Tuning an antibody against a DUF302 protein

The antibody Fv in this study covered a mostly helical surface on a DUF302 domain-containing protein from Actinomycetes. One helix presented glutamate, lysine and serines among nonpolar side chains, with an alanine and valine patch and the target's N-terminal stretch alongside. All structures and outcomes here were predicted by computer, and none came from an assay.

Target: MNLRTRHLQVFGVIDHAAAARTAGLTMLFETVIVFGNPAVGTALMLADPRIGYDLPMRMLVRALPTGGSEIVYRDPMTLASEYDLADVVPVLEKLSSLLLDIADGIR

Starting antibody: VH: EVQLVESGGGLIQPGGSLRLSCAASGLTLSSSDMSWVRQAPGKGLEWVSVLYHSGNTYYAGSVKGRFTISRDNSKNTLYLQMNSLRAEDTAVYYCARDRSFSGFGVWGQGTTVTVSS VL: DIQMTQSPSSLSASVGDRVTITCRASQSTKFGLNWYQQKPGKAPKLLIYATDNLDSGVPSRFSGSGSGTDFTLTISSLQPEDFATYYCQQDGKTSPYTFGPGTKVDIK

The two are predicted to dock like this:
Amino acid sequence: MNLRTRHLQVFGVIDHAAAARTAGLTMLFETVIVFGNPAVGTALMLADPRIGYDLPMRMLVRALPTGGSEIVYRDPMTLASEYDLADVVPVLEKLSSLLLDIADGIR
Amino acid sequence: EVQLVESGGGLIQPGGSLRLSCAASGLTLSSSDMSWVRQAPGKGLEWVSVLYHSGNTYYAGSVKGRFTISRDNSKNTLYLQMNSLRAEDTAVYYCARDRSFSGFGVWGQGTTVTVSS
Amino acid sequence: DIQMTQSPSSLSASVGDRVTITCRASQSTKFGLNWYQQKPGKAPKLLIYATDNLDSGVPSRFSGSGSGTDFTLTISSLQPEDFATYYCQQDGKTSPYTFGPGTKVDIK
């Protein structure tokens, strides 16, 4: 994961498979990574403070029953229709591109 | 290896039109953000336009309404359509890959546009 | 739009010198600032992104610092290949990008 090279902080990791084991259950690897850049998040929240509900960004990484893995995330551009972000739409464009790069592994 | 190659520059009269091309290899334009940046002779760099992977486009004030950025995904090629050209548009035009929050890490070698009567 | 200035506009230095170039933005650049090197007849080359991150393959003698409106590029010990023009670039808040006017570093 290239998060440090893009000045992203990891705020949390939610290991669902580990949590299942503490409850005596078994599931395939499924982990949520919670991350962001405080400057980017602040710019968005200054435009519409309510967006803090949907920040920071998250990605799901999970194992597939067939082998391999998948990455699932929300496109930040969808937030433009939910919040008053007209003045910071380019920030959302950049976030959308960043998440796509991380998911594709293109560096 | 990511490579960008610009073409389509030349000598054109004021009021004319010209379309620049930027052929990309080693990346897929439909999932990339791309910009045009120009440099007038002896001058600094000036950002011109960006096309985000979303399809949304943005322009510098000096070219808005005259220039159109676009791409053809089947040819993996970025374009800059330049209309109503003026002498101040004379420059070397670069295409560059924008990696969000990481700057422009890949540049073409540029194509020269000269607008002169 | 955010306007950028650079200081000095040019300088002369000797190999081995410590060189400092400053960039000032008209408004806070909350996402930091990028630095590029350009040699005559060549495309610009990214040196530093997000204020203080060296791009891959950039020598450790280059460093960046700053915050808000004031940013600095430092070359700790100038080498012959470092004579070039250096541009800062804000990765902008209201306009996607603005470049500074450049600082030319020449051989003394």

Numbering runs sequentially along each chain. Each mutant was built on the best design so far, the working design, and compared with it.

The first mutation, heavy-chain H53Y, replaced a histidine that hydrogen-bonded to target S96 and S97 and lay against L100. It was a predicted loss for binding and was dropped. No reliable binding arrangement emerged, leaving the cause unclear.

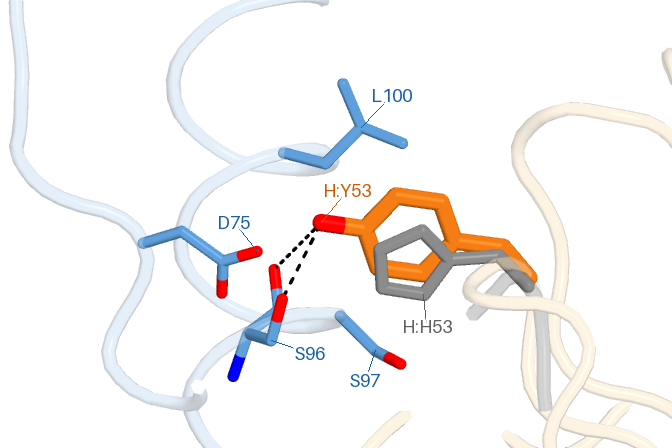
Heavy-chain H53Y near target S96, S97 and L100, with the old side chain gray, the new one orange and target residues blue. These views use one predicted model apiece and draw its polar contacts as dashes; the text counts only contacts that most of the models share.

Next came heavy-chain R97S with light-chain Y49K and G92I. The arginine had no lasting contact, the tyrosine hydrogen-bonded to the backbone of target T5, and the glycine grazed K94. In the model, the mutant performed about like the working design and was not kept. The antibody shifted, the isoleucine met target V91, and salt bridges formed to K94 and D87. Lost hydrogen bonds to T5 and S97 may have offset those gains.

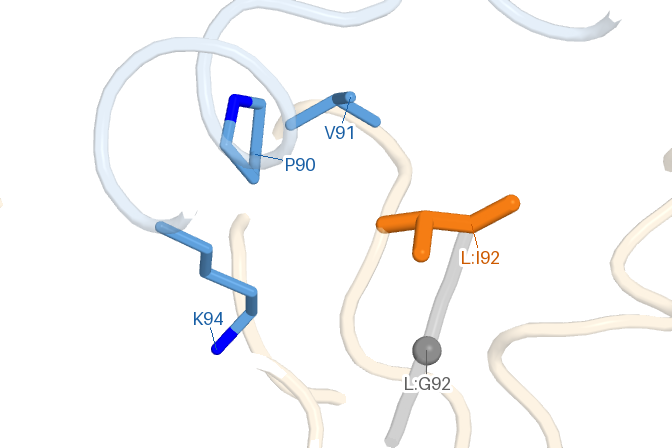
Light-chain G92I near target P90, V91 and K94.

Heavy-chain Y52F removed the hydroxyl from a ring resting against target E93 and K94. With this mutation, the antibody was expected to bind more strongly, and it became the working design. The ring kept both contacts, and light-chain T94 reached target D87. Phenylalanine probably covered the carbon stems of E93 and K94 without the cost of burying a polar group.

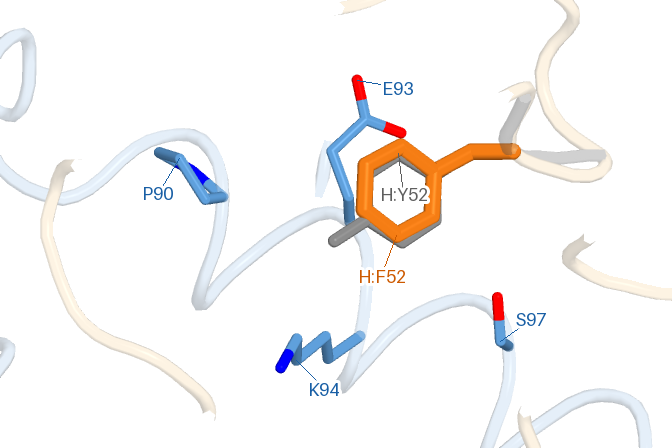
Heavy-chain Y52F near target P90, E93, K94 and S97.

Light-chain Y49W and D91P changed a tyrosine lying against target H7 and an aspartate salt-bridged to K94. Predicted binding was greatly diminished, with no dependable complex, and both were discarded. Proline could not supply the salt bridge, a plausible cause, though the bulkier tryptophan may also have contributed.

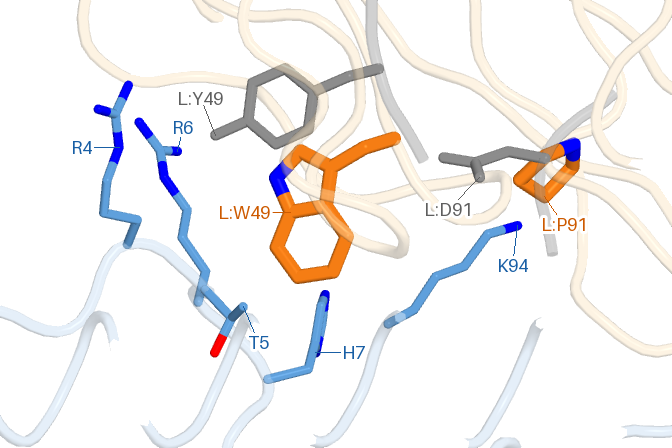
Light-chain Y49W and D91P with target R4, T5, R6, H7 and K94.

Heavy-chain R99D reversed the charge of an arginine that paired with target D101 but sat near the positive R6. This left modelled affinity about unchanged, so the arginine stayed. The aspartate found no regular partner, suggesting that losing an attraction and a repulsion roughly balanced out.

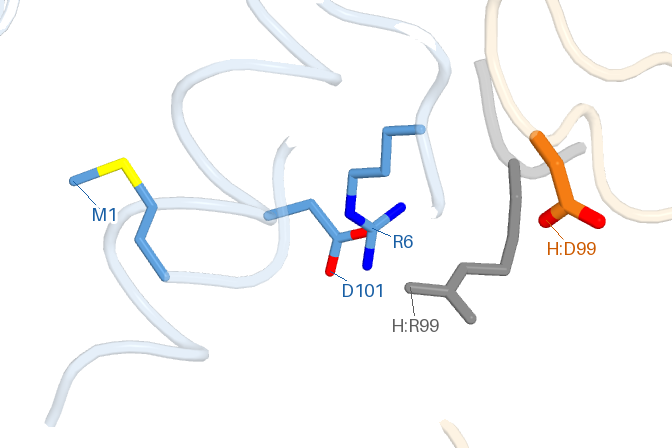
Heavy-chain R99D near target M1, R6 and D101.

Heavy-chain F52K came with light-chain A50S and N53Y. The phenylalanine covered target E93 and K94, the alanine brushed H7, and the asparagine hydrogen-bonded to H7. The set was a large predicted loss and was rejected. The complex was too uncertain to interpret, but a lysine beside target K94 could have traded packing for repulsion.

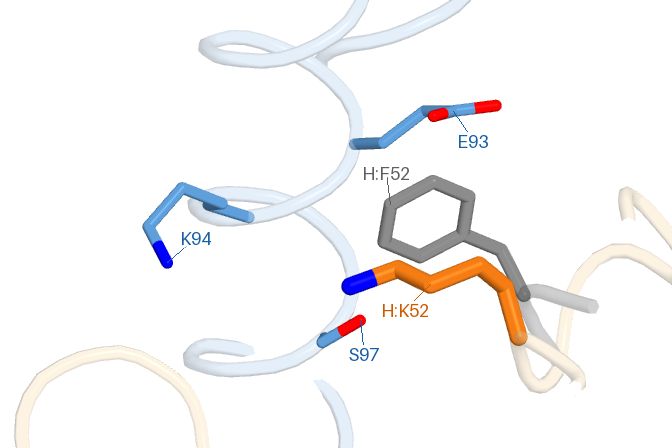
Heavy-chain F52K near target E93, K94 and S97.

Another mutant combined heavy-chain S100A with light-chain K30S and D91E. The serine touched target K94 and L98 and hydrogen-bonded to the K94 backbone, the lysine lay against A43, and the aspartate paired with K94. The mutant outperformed the working design in the prediction, and all three mutations were carried forward. Alanine kept the packing and a main-chain bond to target R6, glutamate kept the salt bridge, and the new serine only grazed A39. The lost hydroxyl thus seemed dispensable, though no single mutation could be credited.

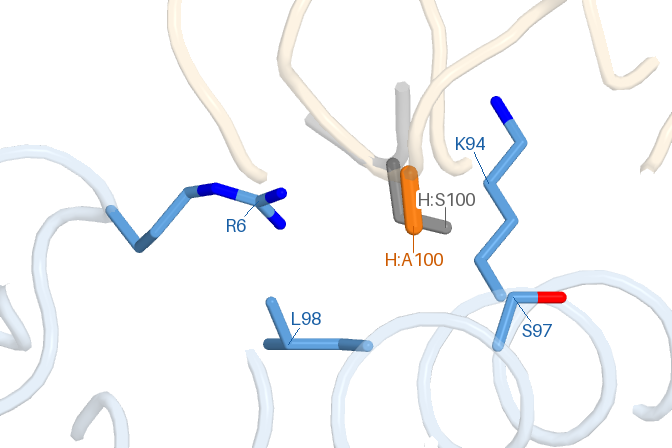
Heavy-chain S100A near target R6, K94, S97 and L98.

Heavy-chain Y58N was tried with light-chain F31R and P96T. The tyrosine contacted target P90 and E93, the phenylalanine touched V40, and the proline's backbone hydrogen-bonded to K94. So altered, the antibody was expected to bind far less strongly, and the set was dropped. No trustworthy arrangement emerged. Replacing two rings with polar side chains probably sacrificed nonpolar packing.

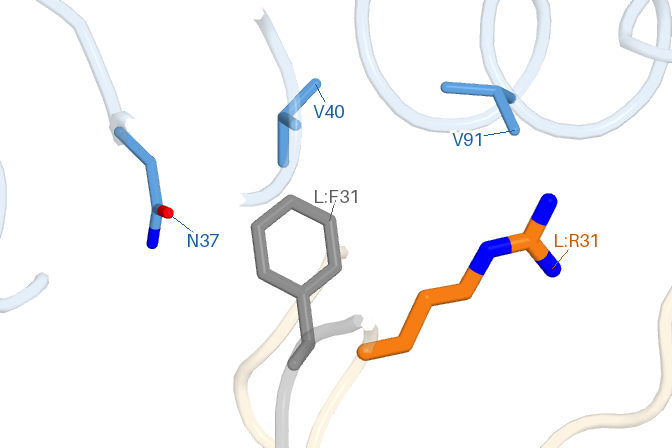
Light-chain F31R near target N37, V40 and V91.

Heavy-chain S31T, Y58F and R99E followed. The serine skimmed target L100, the tyrosine lay on P90 and hydrogen-bonded to E93, and the arginine paired with D101 near R6. Computed binding was enhanced, making this the working design. The phenylalanine gave up target E93 and covered V89 and P90, a likely match for its nonpolar ring. The threonine still only skimmed L100, and the glutamate sat near the like-charged D101, so the three may not all have helped.

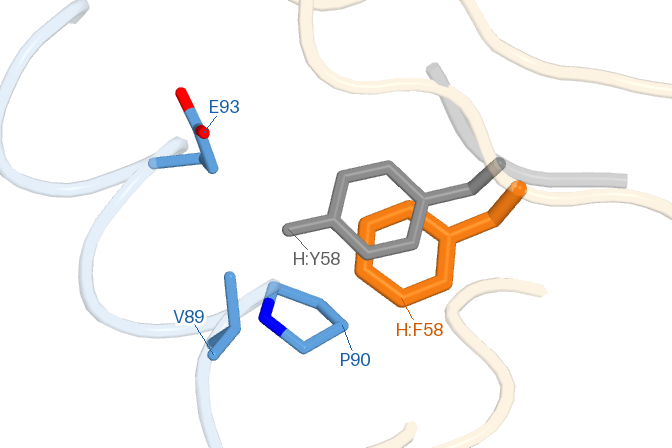
Heavy-chain Y58F near target V89, P90 and E93.

Heavy-chain F52R and E99H were joined by light-chain T94L. The phenylalanine covered target P90, E93 and K94, the glutamate neighbored D101, and the threonine hydrogen-bonded to the D87 backbone. Together they lowered predicted affinity and were set aside. The histidine touched target R107, but the arginine brought positive charge close to K94 and the leucine lost the hydrogen bond. Either drawback could have mattered.

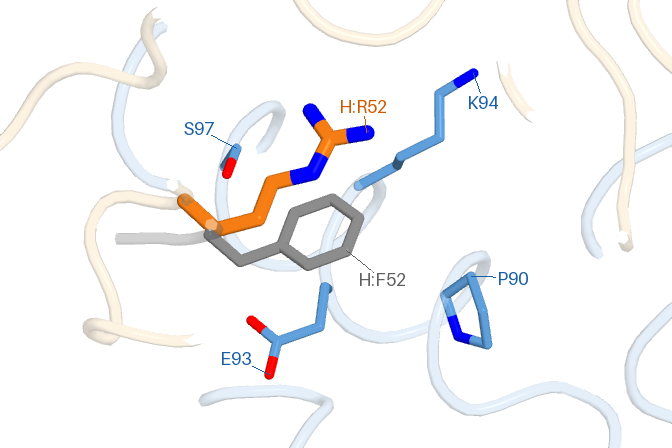
Heavy-chain F52R near target P90, E93, K94 and S97.

Heavy-chain F58G came with light-chain K93R and P96R. The phenylalanine rested on target V89 and P90, the lysine lay along A43, V88 and V91, and the proline's backbone bonded to K94. This was a modelled loss for binding and was not adopted. Light-chain R93 preserved the lysine's packing, whereas the other two positions lost their contacts, making them the likelier causes.

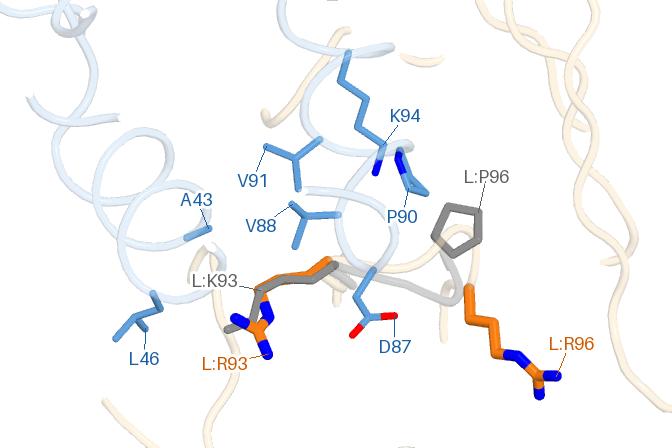
Light-chain K93R and P96R with target A43, V88, V91 and K94.

The next mutant carried heavy-chain D98Y with light-chain F31W and D55E. The heavy-chain aspartate grazed target K94, the phenylalanine spanned A39, V40, A43 and V91, and the light-chain aspartate had no stable contact. It underperformed the working design in the model and was dropped. Tryptophan touched only target A39 and V40, and neither of the other new residues engaged. The larger ring may have fitted the patch less well.

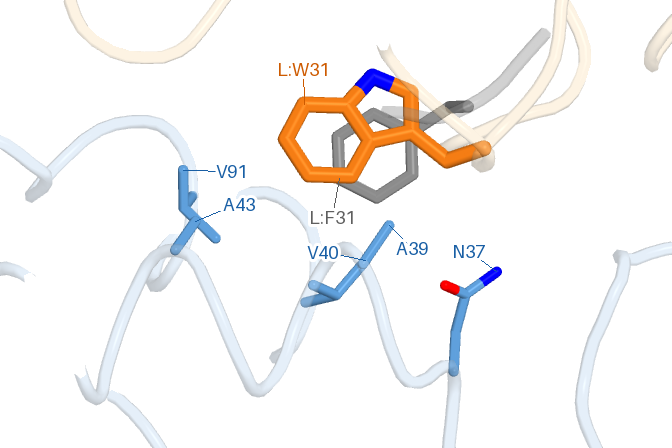
Light-chain F31W near target A39, V40, A43 and V91, with the old antibody overlaid on the new pose.

Heavy-chain D33H and G105D were combined with light-chain K93Y. The aspartate hydrogen-bonded to target S97, the glycine had no consistent partner, and the lysine touched A43, V88 and V91. With these mutations, the antibody was expected to bind far less strongly, and none was kept. The histidine bonded to target E93 and S97, but heavy-chain H53 lost its bonds to S96 and S97, and the tyrosine retained only A43. Disturbing both areas may explain the large drop.

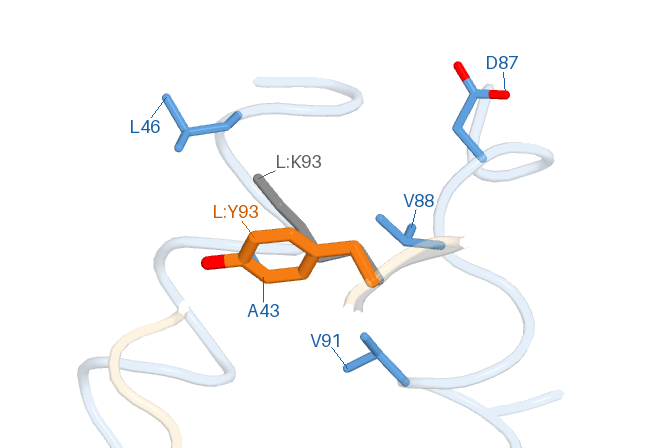
Light-chain K93Y near target A43, L46, V88 and V91.

Heavy-chain F52Y and light-chain F31Y each added a hydroxyl, one to the ring over target P90, E93 and K94, the other to the ring over A39, V40, A43 and V91. Predicted binding was diminished, so both phenylalanines stayed. The heavy-chain ring lost target K94, and the light-chain ring lost both alanines. This agreed with the earlier preference for phenylalanine at heavy-chain 52, although the light-chain mutation's share remained unknown.

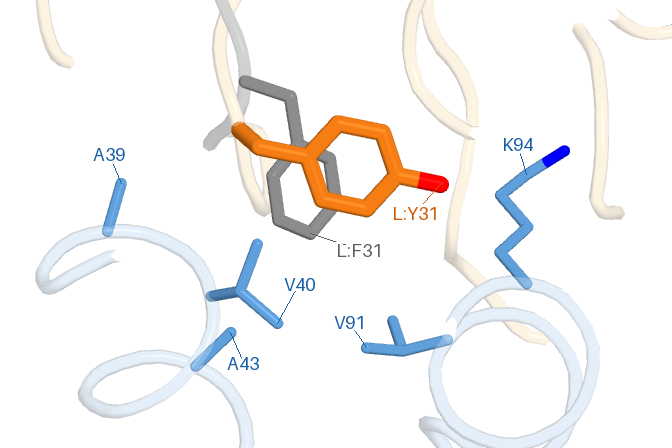
Light-chain F31Y near target A39, V40, A43 and V91.

Heavy-chain H53Y returned, this time with heavy-chain S54T. The histidine contacted target S96, S97 and L100, and the serine hydrogen-bonded to E93. The pair raised predicted affinity and entered the working design. Tyrosine lay against the same three residues and kept the S96 bond, while threonine kept the E93 bond and added packing there. Since H53Y alone had fared worse, its value probably depended on the threonine or on mutations adopted in between.

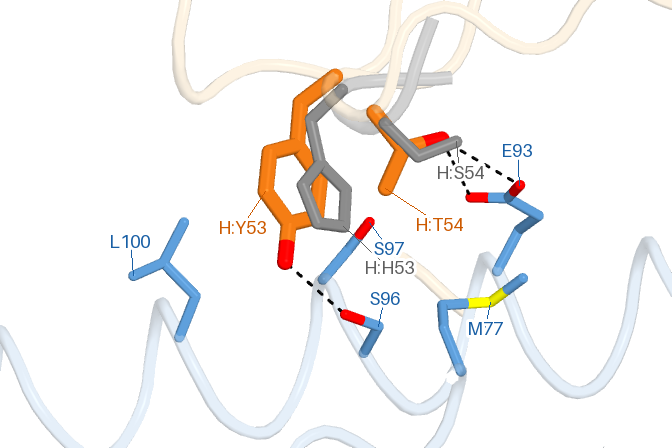
Heavy-chain H53Y and S54T with target E93, S96, S97 and L100.

Heavy-chain D98P replaced an aspartate whose backbone hydrogen-bonded to target R4. It was predicted to be roughly binding-neutral and was not retained. Proline made no lasting contact, suggesting that the bond contributed little.

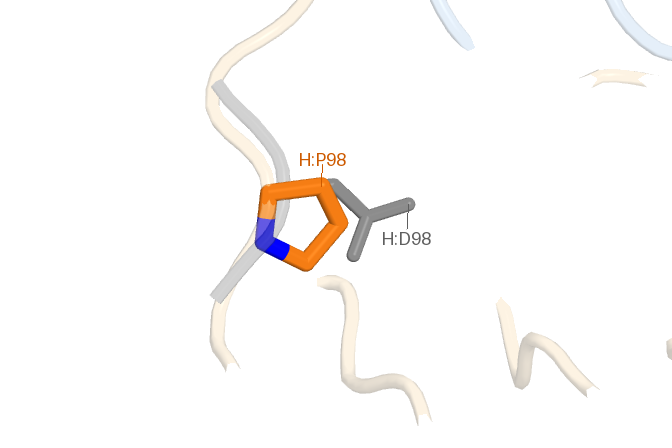
Heavy-chain D98P, with no target residue close enough to draw.

The best design overall therefore carried heavy-chain S31T, Y52F, H53Y, S54T, Y58F, R99E and S100A, plus light-chain K30S and D91E. Its predicted binding was far better than the starting antibody's, and its interface was modelled with confidence.

Final antibody: VH: EVQLVESGGGLIQPGGSLRLSCAASGLTLSTSDMSWVRQAPGKGLEWVSVLFYTGNTFYAGSVKGRFTISRDNSKNTLYLQMNSLRAEDTAVYYCARDEAFSGFGVWGQGTTVTVSS VL: DIQMTQSPSSLSASVGDRVTITCRASQSTSFGLNWYQQKPGKAPKLLIYATDNLDSGVPSRFSGSGSGTDFTLTISSLQPEDFATYYCQQEGKTSPYTFGPGTKVDIK

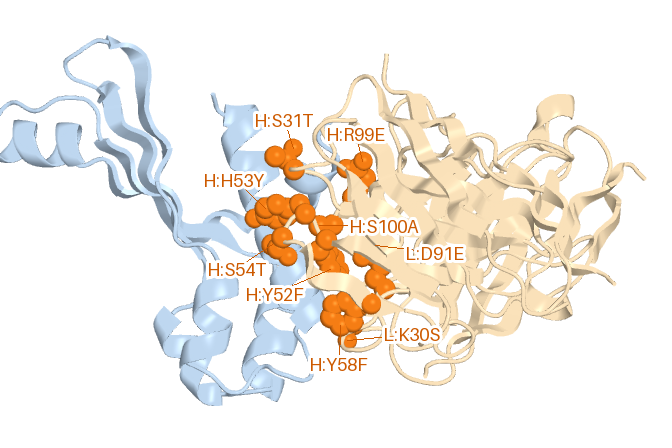
The final complex, with the target pale blue, the antibody pale orange and side chains that differ from the start as orange spheres.

Against this target, the predictions favored surrounding K94 with nonpolar packing and an opposite charge. Heavy-chain F52, A100 and F101 and light-chain Y97 supplied the packing, and an acid at light-chain 91 supplied the salt bridge. They also favored phenylalanine at heavy-chain 58 over target V89 and P90, phenylalanine at light-chain 31 over the alanine and valine patch, and a long, flexible side chain at light-chain 93. Target E93, S96 and S97 were met by hydrogen-bonding groups at heavy-chain 33, 53, 54 and 56, with tyrosine and threonine favored together at 53 and 54. Heavy-chain 98 and 99 appeared more tolerant.

The predictions disfavored a hydroxyl or positive charge at heavy-chain 52, loss of the ring at heavy-chain 58, larger or more polar residues at light-chain 31, and loss of the light-chain 91 acid. Most of those cautions came from combined mutations, so the firmest preference was the one tested alone: phenylalanine over tyrosine at heavy-chain 52.